# Nanobody mutations against an autophagy-related protein from Stentor coeruleus

Target sequence: MWKFKEDHTLDERKKEVGKIARFWPDKIPMVLEKFKNSRLDNIPKAKLLCPRTYSFFQFISCLRTKLKLDSKQALYVFANEKQLVTGDKSILELYEECKDEDGFLYLKYCEHETLGCNYNLSSE

Starting nanobody (both chains are numbered sequentially): QVQLVESGGGLVQPGGRLRLSCAASGFIFSLQVMQWYRQSPGTERELVAAISADGGITDYGDSVKGRFTISRDNAKTTVYLEMNSLKPEDTATYYCSAYSWIFEYWGRGTQVTVSS

In silico complex, binder last:
Amino acid sequence: MWKFKEDHTLDERKKEVGKIARFWPDKIPMVLEKFKNSRLDNIPKAKLLCPRTYSFFQFISCLRTKLKLDSKQALYVFANEKQLVTGDKSILELYEECKDEDGFLYLKYCEHETLGCNYNLSSE
Amino acid sequence: QVQLVESGGGLVQPGGRLRLSCAASGFIFSLQVMQWYRQSPGTERELVAAISADGGITDYGDSVKGRFTISRDNAKTTVYLEMNSLKPEDTATYYCSAYSWIFEYWGRGTQVTVSS
Repeated sequence: MWKFKEDHTLDERKKEVGKIARFWPDKIPMVLEKFKNSRLDNIPKAKLLCPRTYSFFQFISCLRTKLKLDSKQALYVFANEKQLVTGDKSILELYEECKDEDGFLYLKYCEHETLGCNYNLSSE
Repeated sequence: QVQLVESGGGLVQPGGRLRLSCAASGFIFSLQVMQWYRQSPGTERELVAAISADGGITDYGDSVKGRFTISRDNAKTTVYLEMNSLKPEDTATYYCSAYSWIFEYWGRGTQVTVSS
């Protein structure tokens, strides 16, 4: 579930991606939201543009700075709420593999490596 | 260090004209999309105009289409906003902006007041 998709229709999101492609052809359009259960800070601006040439490591480094995280604090990023992203993948590779039908790359972040930032996934 | 310095604001009568300038330094200007925003007290900042890095593509807010023109001079590292047919509702502080993927850069703004 994405707040950005709740706030904008599919047509509006596609139109925005088209505008981004025209004005920032060197950038990857993405939506970055926090998992609901995460204690990390929210980023006020969910819509981000990342240089096509960035590695995921470079992206994470910038994100840690934005969130004011020090080296002791964990940060994990998931594509489409499903796939933990590893640091050796380029942003362009991630985009081609995981972009939404609207053309945005949807990412979620949290401080836990478990899917959905859920501490008790194995509880039964 | 990035600097964006707006100028050209002032007091003008309805129907009047103004030209705003934004001198930029501290980044590779010819590679950046440049934007103008405006804000009145108690409101959110509103996009006025945007121009692509090479100047080939422009976009405008609905309320200013046909009246305002954005342009740039990459040799002078300056972006311009030509404002025509000014209305009282155009009264605002106008900000020049450059977008750097996760960070935004803003000038201090220049005041435009449209009043008889």

Every structure and effect here comes from computational prediction, and none has been measured.

## V33->F

With V33->F in CDR1, predicted binding is weaker than for the starting nanobody, which serves as the reference and is kept. A small branched side chain becomes an aromatic ring. Neither version has a reliable placement on the target, so no contact can be blamed.

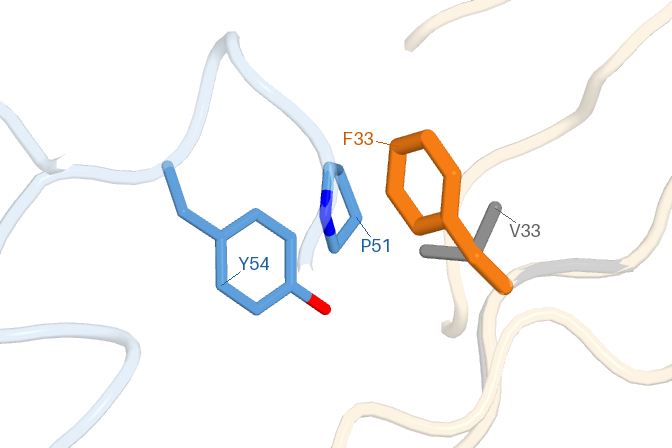
V33->F near target P51 and Y54, with the old binder overlaid on the new pose; the old side chain is gray, the new one orange and target residues blue. Dashes in these pictures mark polar contacts in a single prediction; the description keeps to bonds found in a majority of the models.

## D59->T

The modelled grip of the D59->T candidate loosens, and the mutation is dropped. Threonine removes a negative charge from CDR2, but the binding mode is too uncertain, before and after, to say what that charge does.

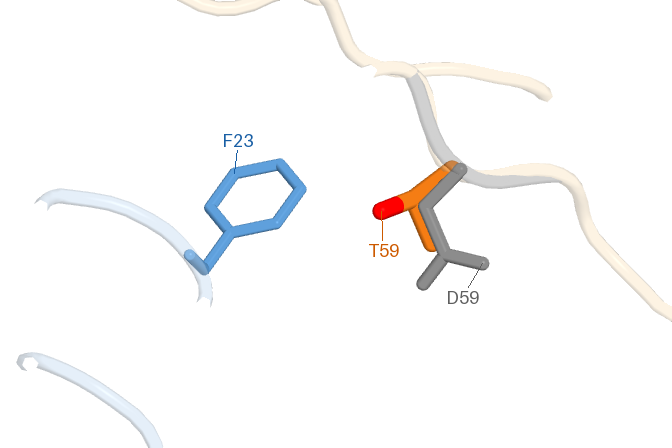
D59->T near target F23, with the old binder overlaid on the new pose.

## V33->I

With V33->I installed, the nanobody is expected to be an inferior binder, so valine stays. Isoleucine keeps the branching and adds one carbon, and the complex remains poorly defined.

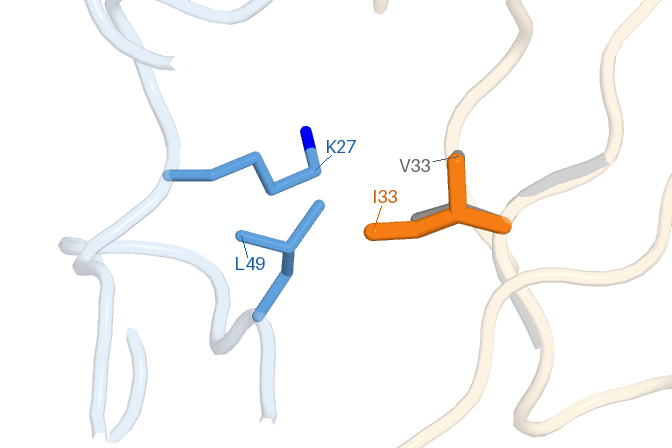
V33->I near target K27 and L49, with the old binder overlaid on the new pose.

## V33->W

If the binder acquires V33->W, the complex is predicted to be less stable, and the reference stands. Even the largest hydrophobic side chain gives CDR1 no dependable hold on the target.

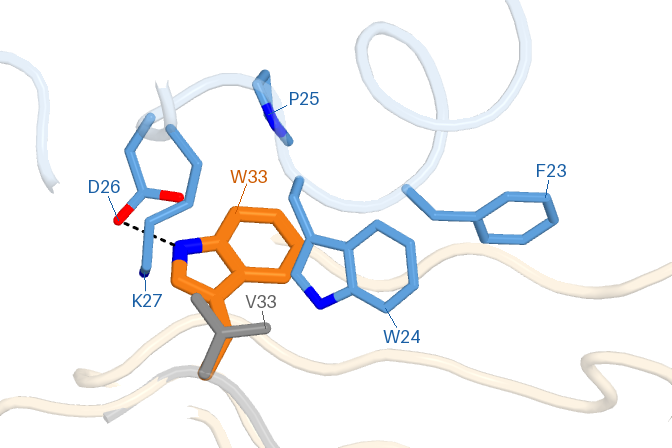
V33->W near target F23, W24, P25, D26 and K27, with the old binder overlaid on the new pose.

## S52->G

Relative to the reference, S52->G seems to leave predicted complex formation about unchanged, and it is not adopted. Glycine removes a hydroxyl-bearing side chain and frees the CDR2 backbone, without settling where the nanobody sits.

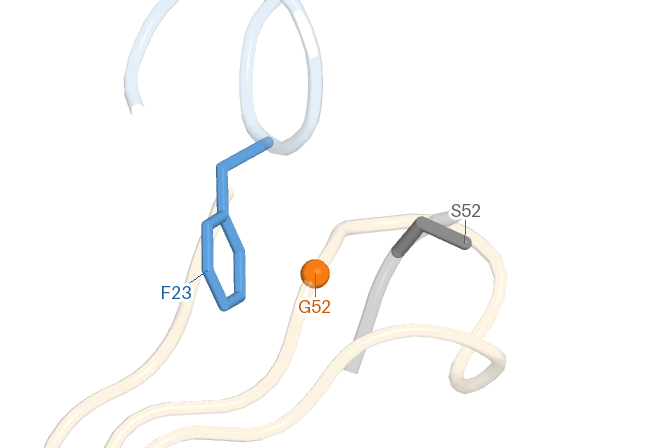
S52->G near target F23.

## D59->W

With D59->W in place, computed binding is weaker than for the reference, which is retained. A large aromatic replacement for this CDR2 aspartate fails as the small polar one does, again with no trustworthy contacts to interpret.

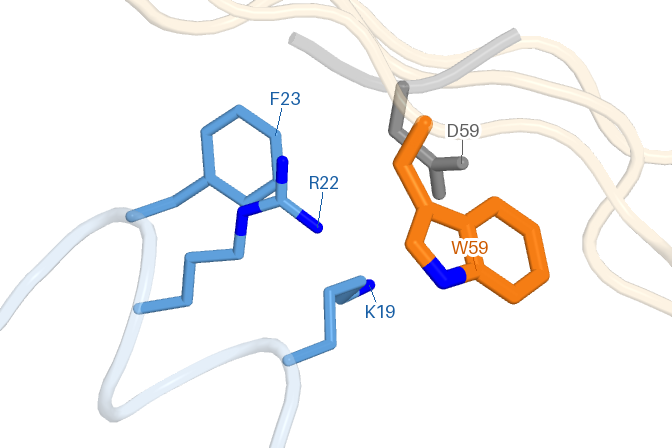
D59->W near target K19, R22 and F23.

## A50->W

The predicted grip of the A50->W candidate loosens, so alanine stays. The mutation adds considerable bulk at the base of CDR2, but the placement is too doubtful to show a clash.

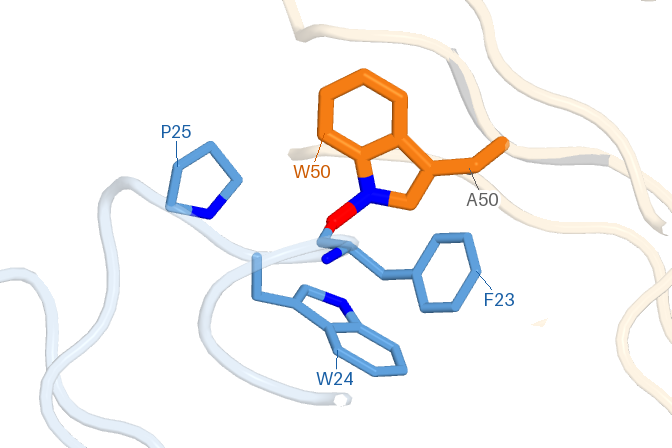
A50->W near target F23, W24 and P25, with the old binder overlaid on the new pose.

## V33->A

With V33->A installed, the nanobody is predicted to be a far superior binder, and this candidate becomes the reference. A defined complex emerges, with binder A33 resting against target F23, in a helix, and W24, in the loop that follows.

A compact nonpolar group plausibly lets these rings settle close to CDR1, which would fit the poor showing of the larger residues. Valine has no reliable contacts to compare, however, so why such a small trim matters so much is unexplained.

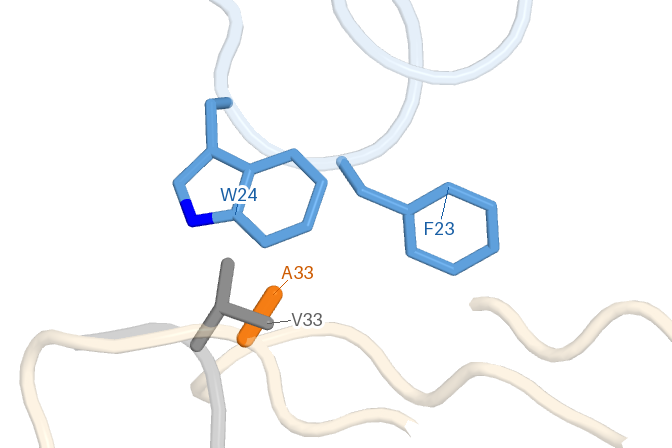
V33->A with target F23 and W24.

## A33->P/G55->S

If the binder acquires A33->P/G55->S, the modelled complex is more stable, and both mutations are carried forward. Binder P33 lies against target F23 and W24 just as alanine does. Position 55, in CDR2, has no persistent contact as either glycine or serine.

Both mutations restrict backbone freedom and might steady the loops. The contacts do not explain the gain, and neither mutation can be credited alone.

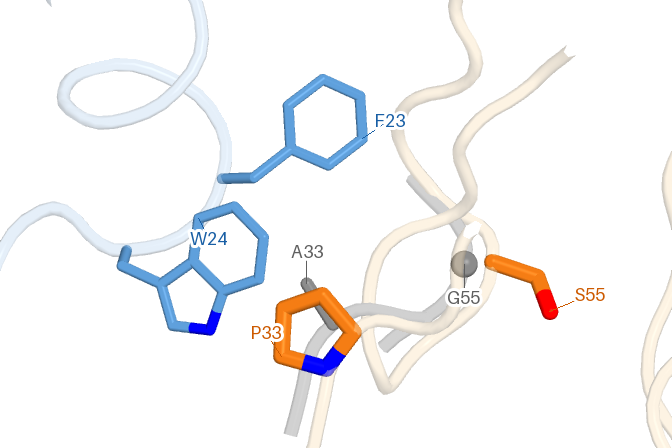
A33->P/G55->S with target F23 and W24.

## W101->E

Relative to the reference, W101->E seems to favor complex formation in the prediction, making this candidate the new reference. In CDR3, binder W101 leans on target Y54, whereas E101 only grazes K27, L49, Y54 and C62.

Losing an aromatic contact would usually be a cost, and no salt bridge appears in its place. Glutamate may suit the lysine-bearing surroundings or leave CDR3 more room, but the contacts establish neither idea.

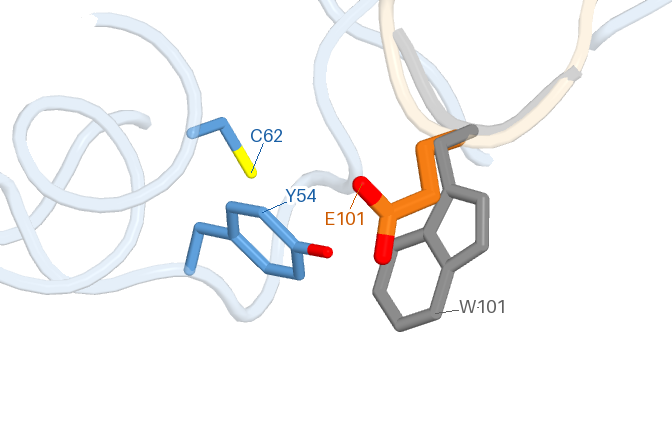
W101->E with target Y54 and C62.

## F103->L

With F103->L in place, predicted binding is weaker than for the reference, so phenylalanine stays. Binder F103, in CDR3, nestles among target I43, L48, C62, L63 and K66, a mostly hydrophobic pocket between a strand and a helix. Leucine keeps only the K66 contact.

Binder E101 gains a salt bridge to target K66, but this does not make up the loss. The pocket probably needs the reach and breadth of a ring as well as hydrophobicity.

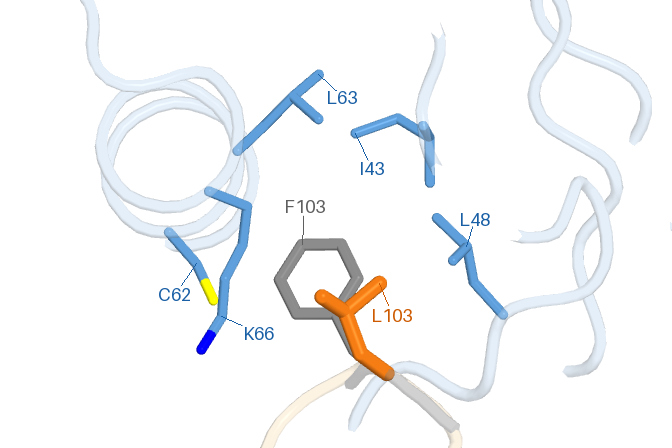
F103->L with target I43, L48, C62, L63 and K66.

## Y99->M

The computed grip of the Y99->M candidate loosens, and the mutation is dropped. Binder Y99, in CDR3, spans target W24 and the strand residues L48 and L49. Methionine retains W24 and L49 but loses L48.

Elsewhere, binder L47 comes against target K19 and binder E104 forms a salt bridge with target K47, without rescuing the candidate. A flat, rigid ring likely covers this patch better than a flexible chain.

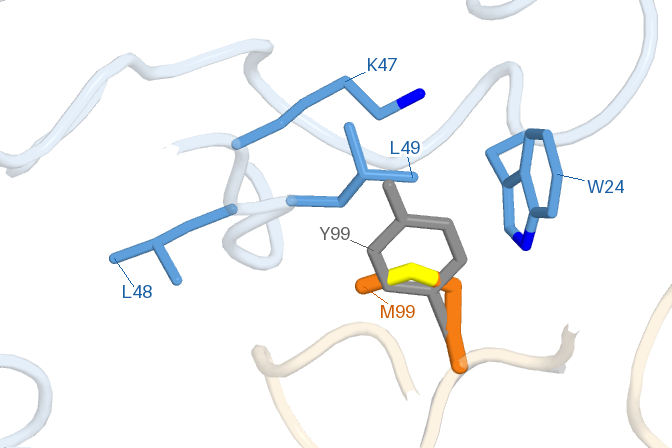
Y99->M with target W24, K47, L48 and L49.

## A50->P/D59->P

With A50->P/D59->P installed, the nanobody is expected to be a far inferior binder, and the reference is unchanged. Both CDR2 positions still touch target F23, but the salt bridge from binder D59 to target R22 disappears. Binder Q35 and Y37 lose their hydrogen bonds to target K19, and binder P33 loses F23.

The new contacts do not compensate: binder Q35 hydrogen-bonds to target W24, binder L47 meets F23, and binder E101 presses on C62. Proline lacks a backbone NH and may distort the strands flanking the CDR2 loop, shifting this whole face. The damage cannot be divided between the two mutations.

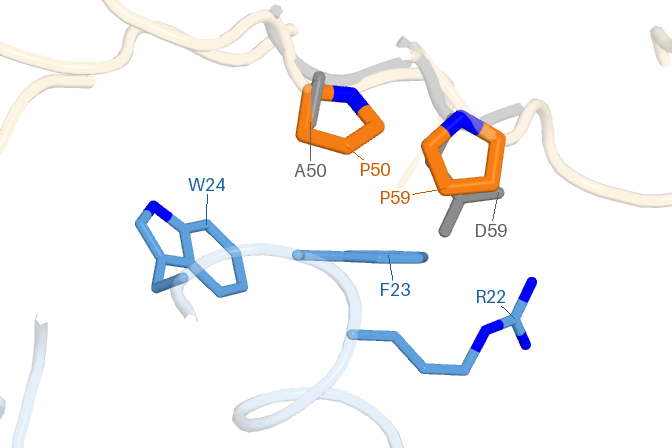
A50->P/D59->P with target R22, F23 and W24, with the old binder overlaid on the new pose.

## F103->L/Y105->I

If the binder acquires F103->L/Y105->I, the complex is predicted to be far less stable, and neither mutation is kept. Binder L103 reaches target L48 and K66 but gives up I43, C62 and L63. Binder Y105, at the end of CDR3, brushes target K66, while isoleucine has no lasting contact. The salt bridge from binder E101 to K66 appears again.

This pair fares worse than F103->L alone, suggesting that Y105->I adds to the cost. Its faint contact hardly explains that, so the tyrosine may help support the loop.

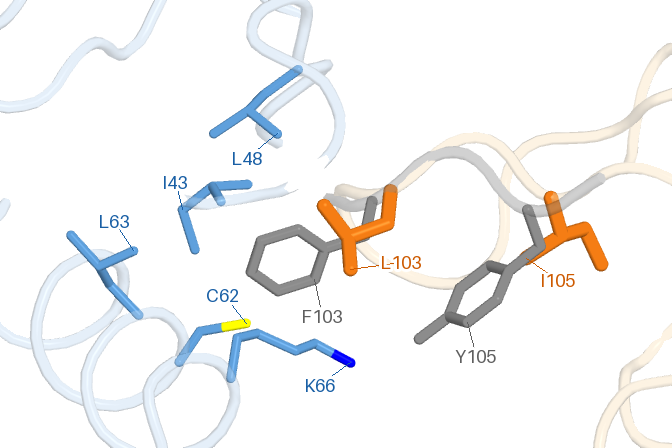
F103->L/Y105->I with target I43, L48, C62, L63 and K66.

## P33->V

Relative to the reference, P33->V seems to leave modelled complex formation about the same, and proline is retained. Both side chains sit against target F23 and W24.

Valine is the starting residue, so it can evidently fit here, at least alongside binder S55 and E101. The large effect of V33->A therefore appears to depend on the surrounding sequence, and proline is not essential in this background.

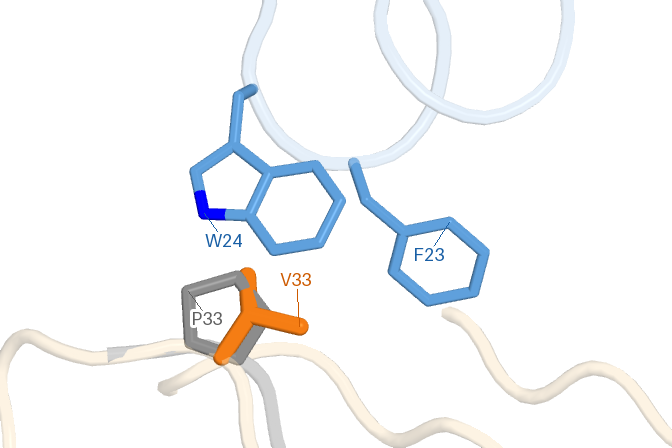
P33->V with target F23 and W24.

## I51->S/Y99->L

With I51->S/Y99->L in place, predicted binding is far weaker than for the reference, and the candidate is set aside. Position 51, in CDR2, only skims target F23 with either side chain. Binder L99 keeps target L49 and picks up K27, but loses the W24 and L48 contacts that tyrosine makes.

This agrees with Y99->M in suggesting that position 99 needs its ring. Residue 51 usually faces into the nanobody, however, so serine could also weaken the fold, and the two effects are not separated.

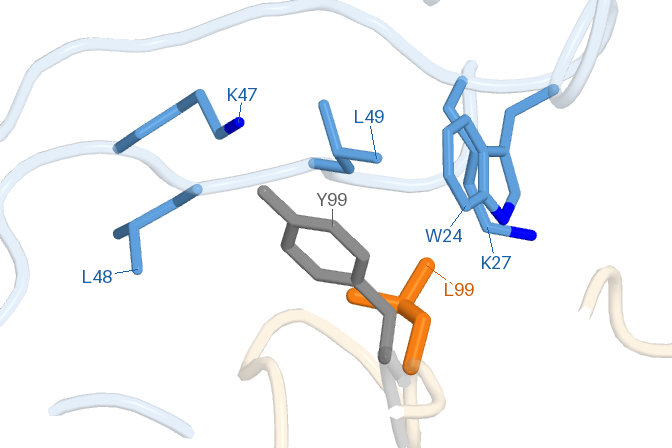
Y99->L with target W24, K27, K47, L48 and L49.

## The resulting design

The best candidate overall carries V33->P/G55->S/W101->E. It has a confidently modelled interface and is predicted to bind far better than the starting nanobody.

Final sequence: QVQLVESGGGLVQPGGRLRLSCAASGFIFSLQPMQWYRQSPGTERELVAAISADSGITDYGDSVKGRFTISRDNAKTTVYLEMNSLKPEDTATYYCSAYSEIFEYWGRGTQVTVSS

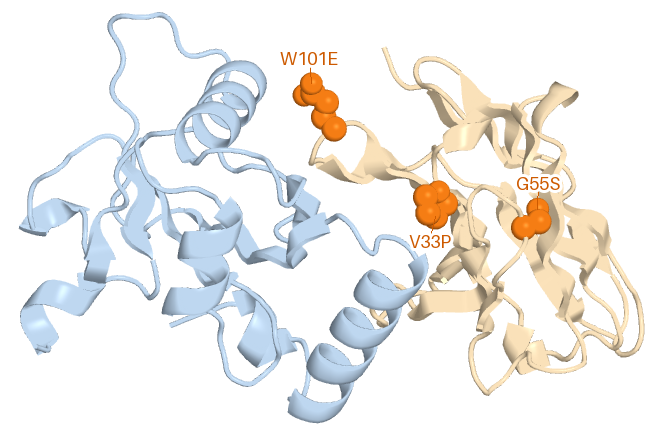
The whole final complex, with the target pale blue, the binder pale orange and side chains that differ from the start as orange spheres.

## What the predictions favor

Around target F23 and W24, the predictions favor a compact nonpolar residue at binder position 33. Alanine, proline and valine each work in a suitable background, while phenylalanine, isoleucine and tryptophan all hurt the starting sequence. Binder A50, S52, I57 and D59 also gather around F23. Polar partners complete this side: D59 pairs with target R22, and Q35 and Y37 hydrogen-bond to target K19.

In CDR3, the predictions favor aromatic rings at 99, across target W24, L48 and L49, and at 103, in the pocket of I43, L48, C62, L63 and K66. Binder I102 forms a backbone hydrogen bond with target L49 and lies against L49, C50, F59 and C62, though it is never varied. Glutamate is preferred to tryptophan at 101, and Y105 is probably worth keeping.

In the framework, binder W106 rests on target K45. Binder E44 and R45 sit near like charges, target D7 and K45 respectively, and whether relieving these would help is untested.

The predictions argue against aliphatic replacements for Y99 or F103, even when a new salt bridge appears. They also disfavor tryptophan at 50, removing the charge of D59, and placing prolines at 50 and 59 together.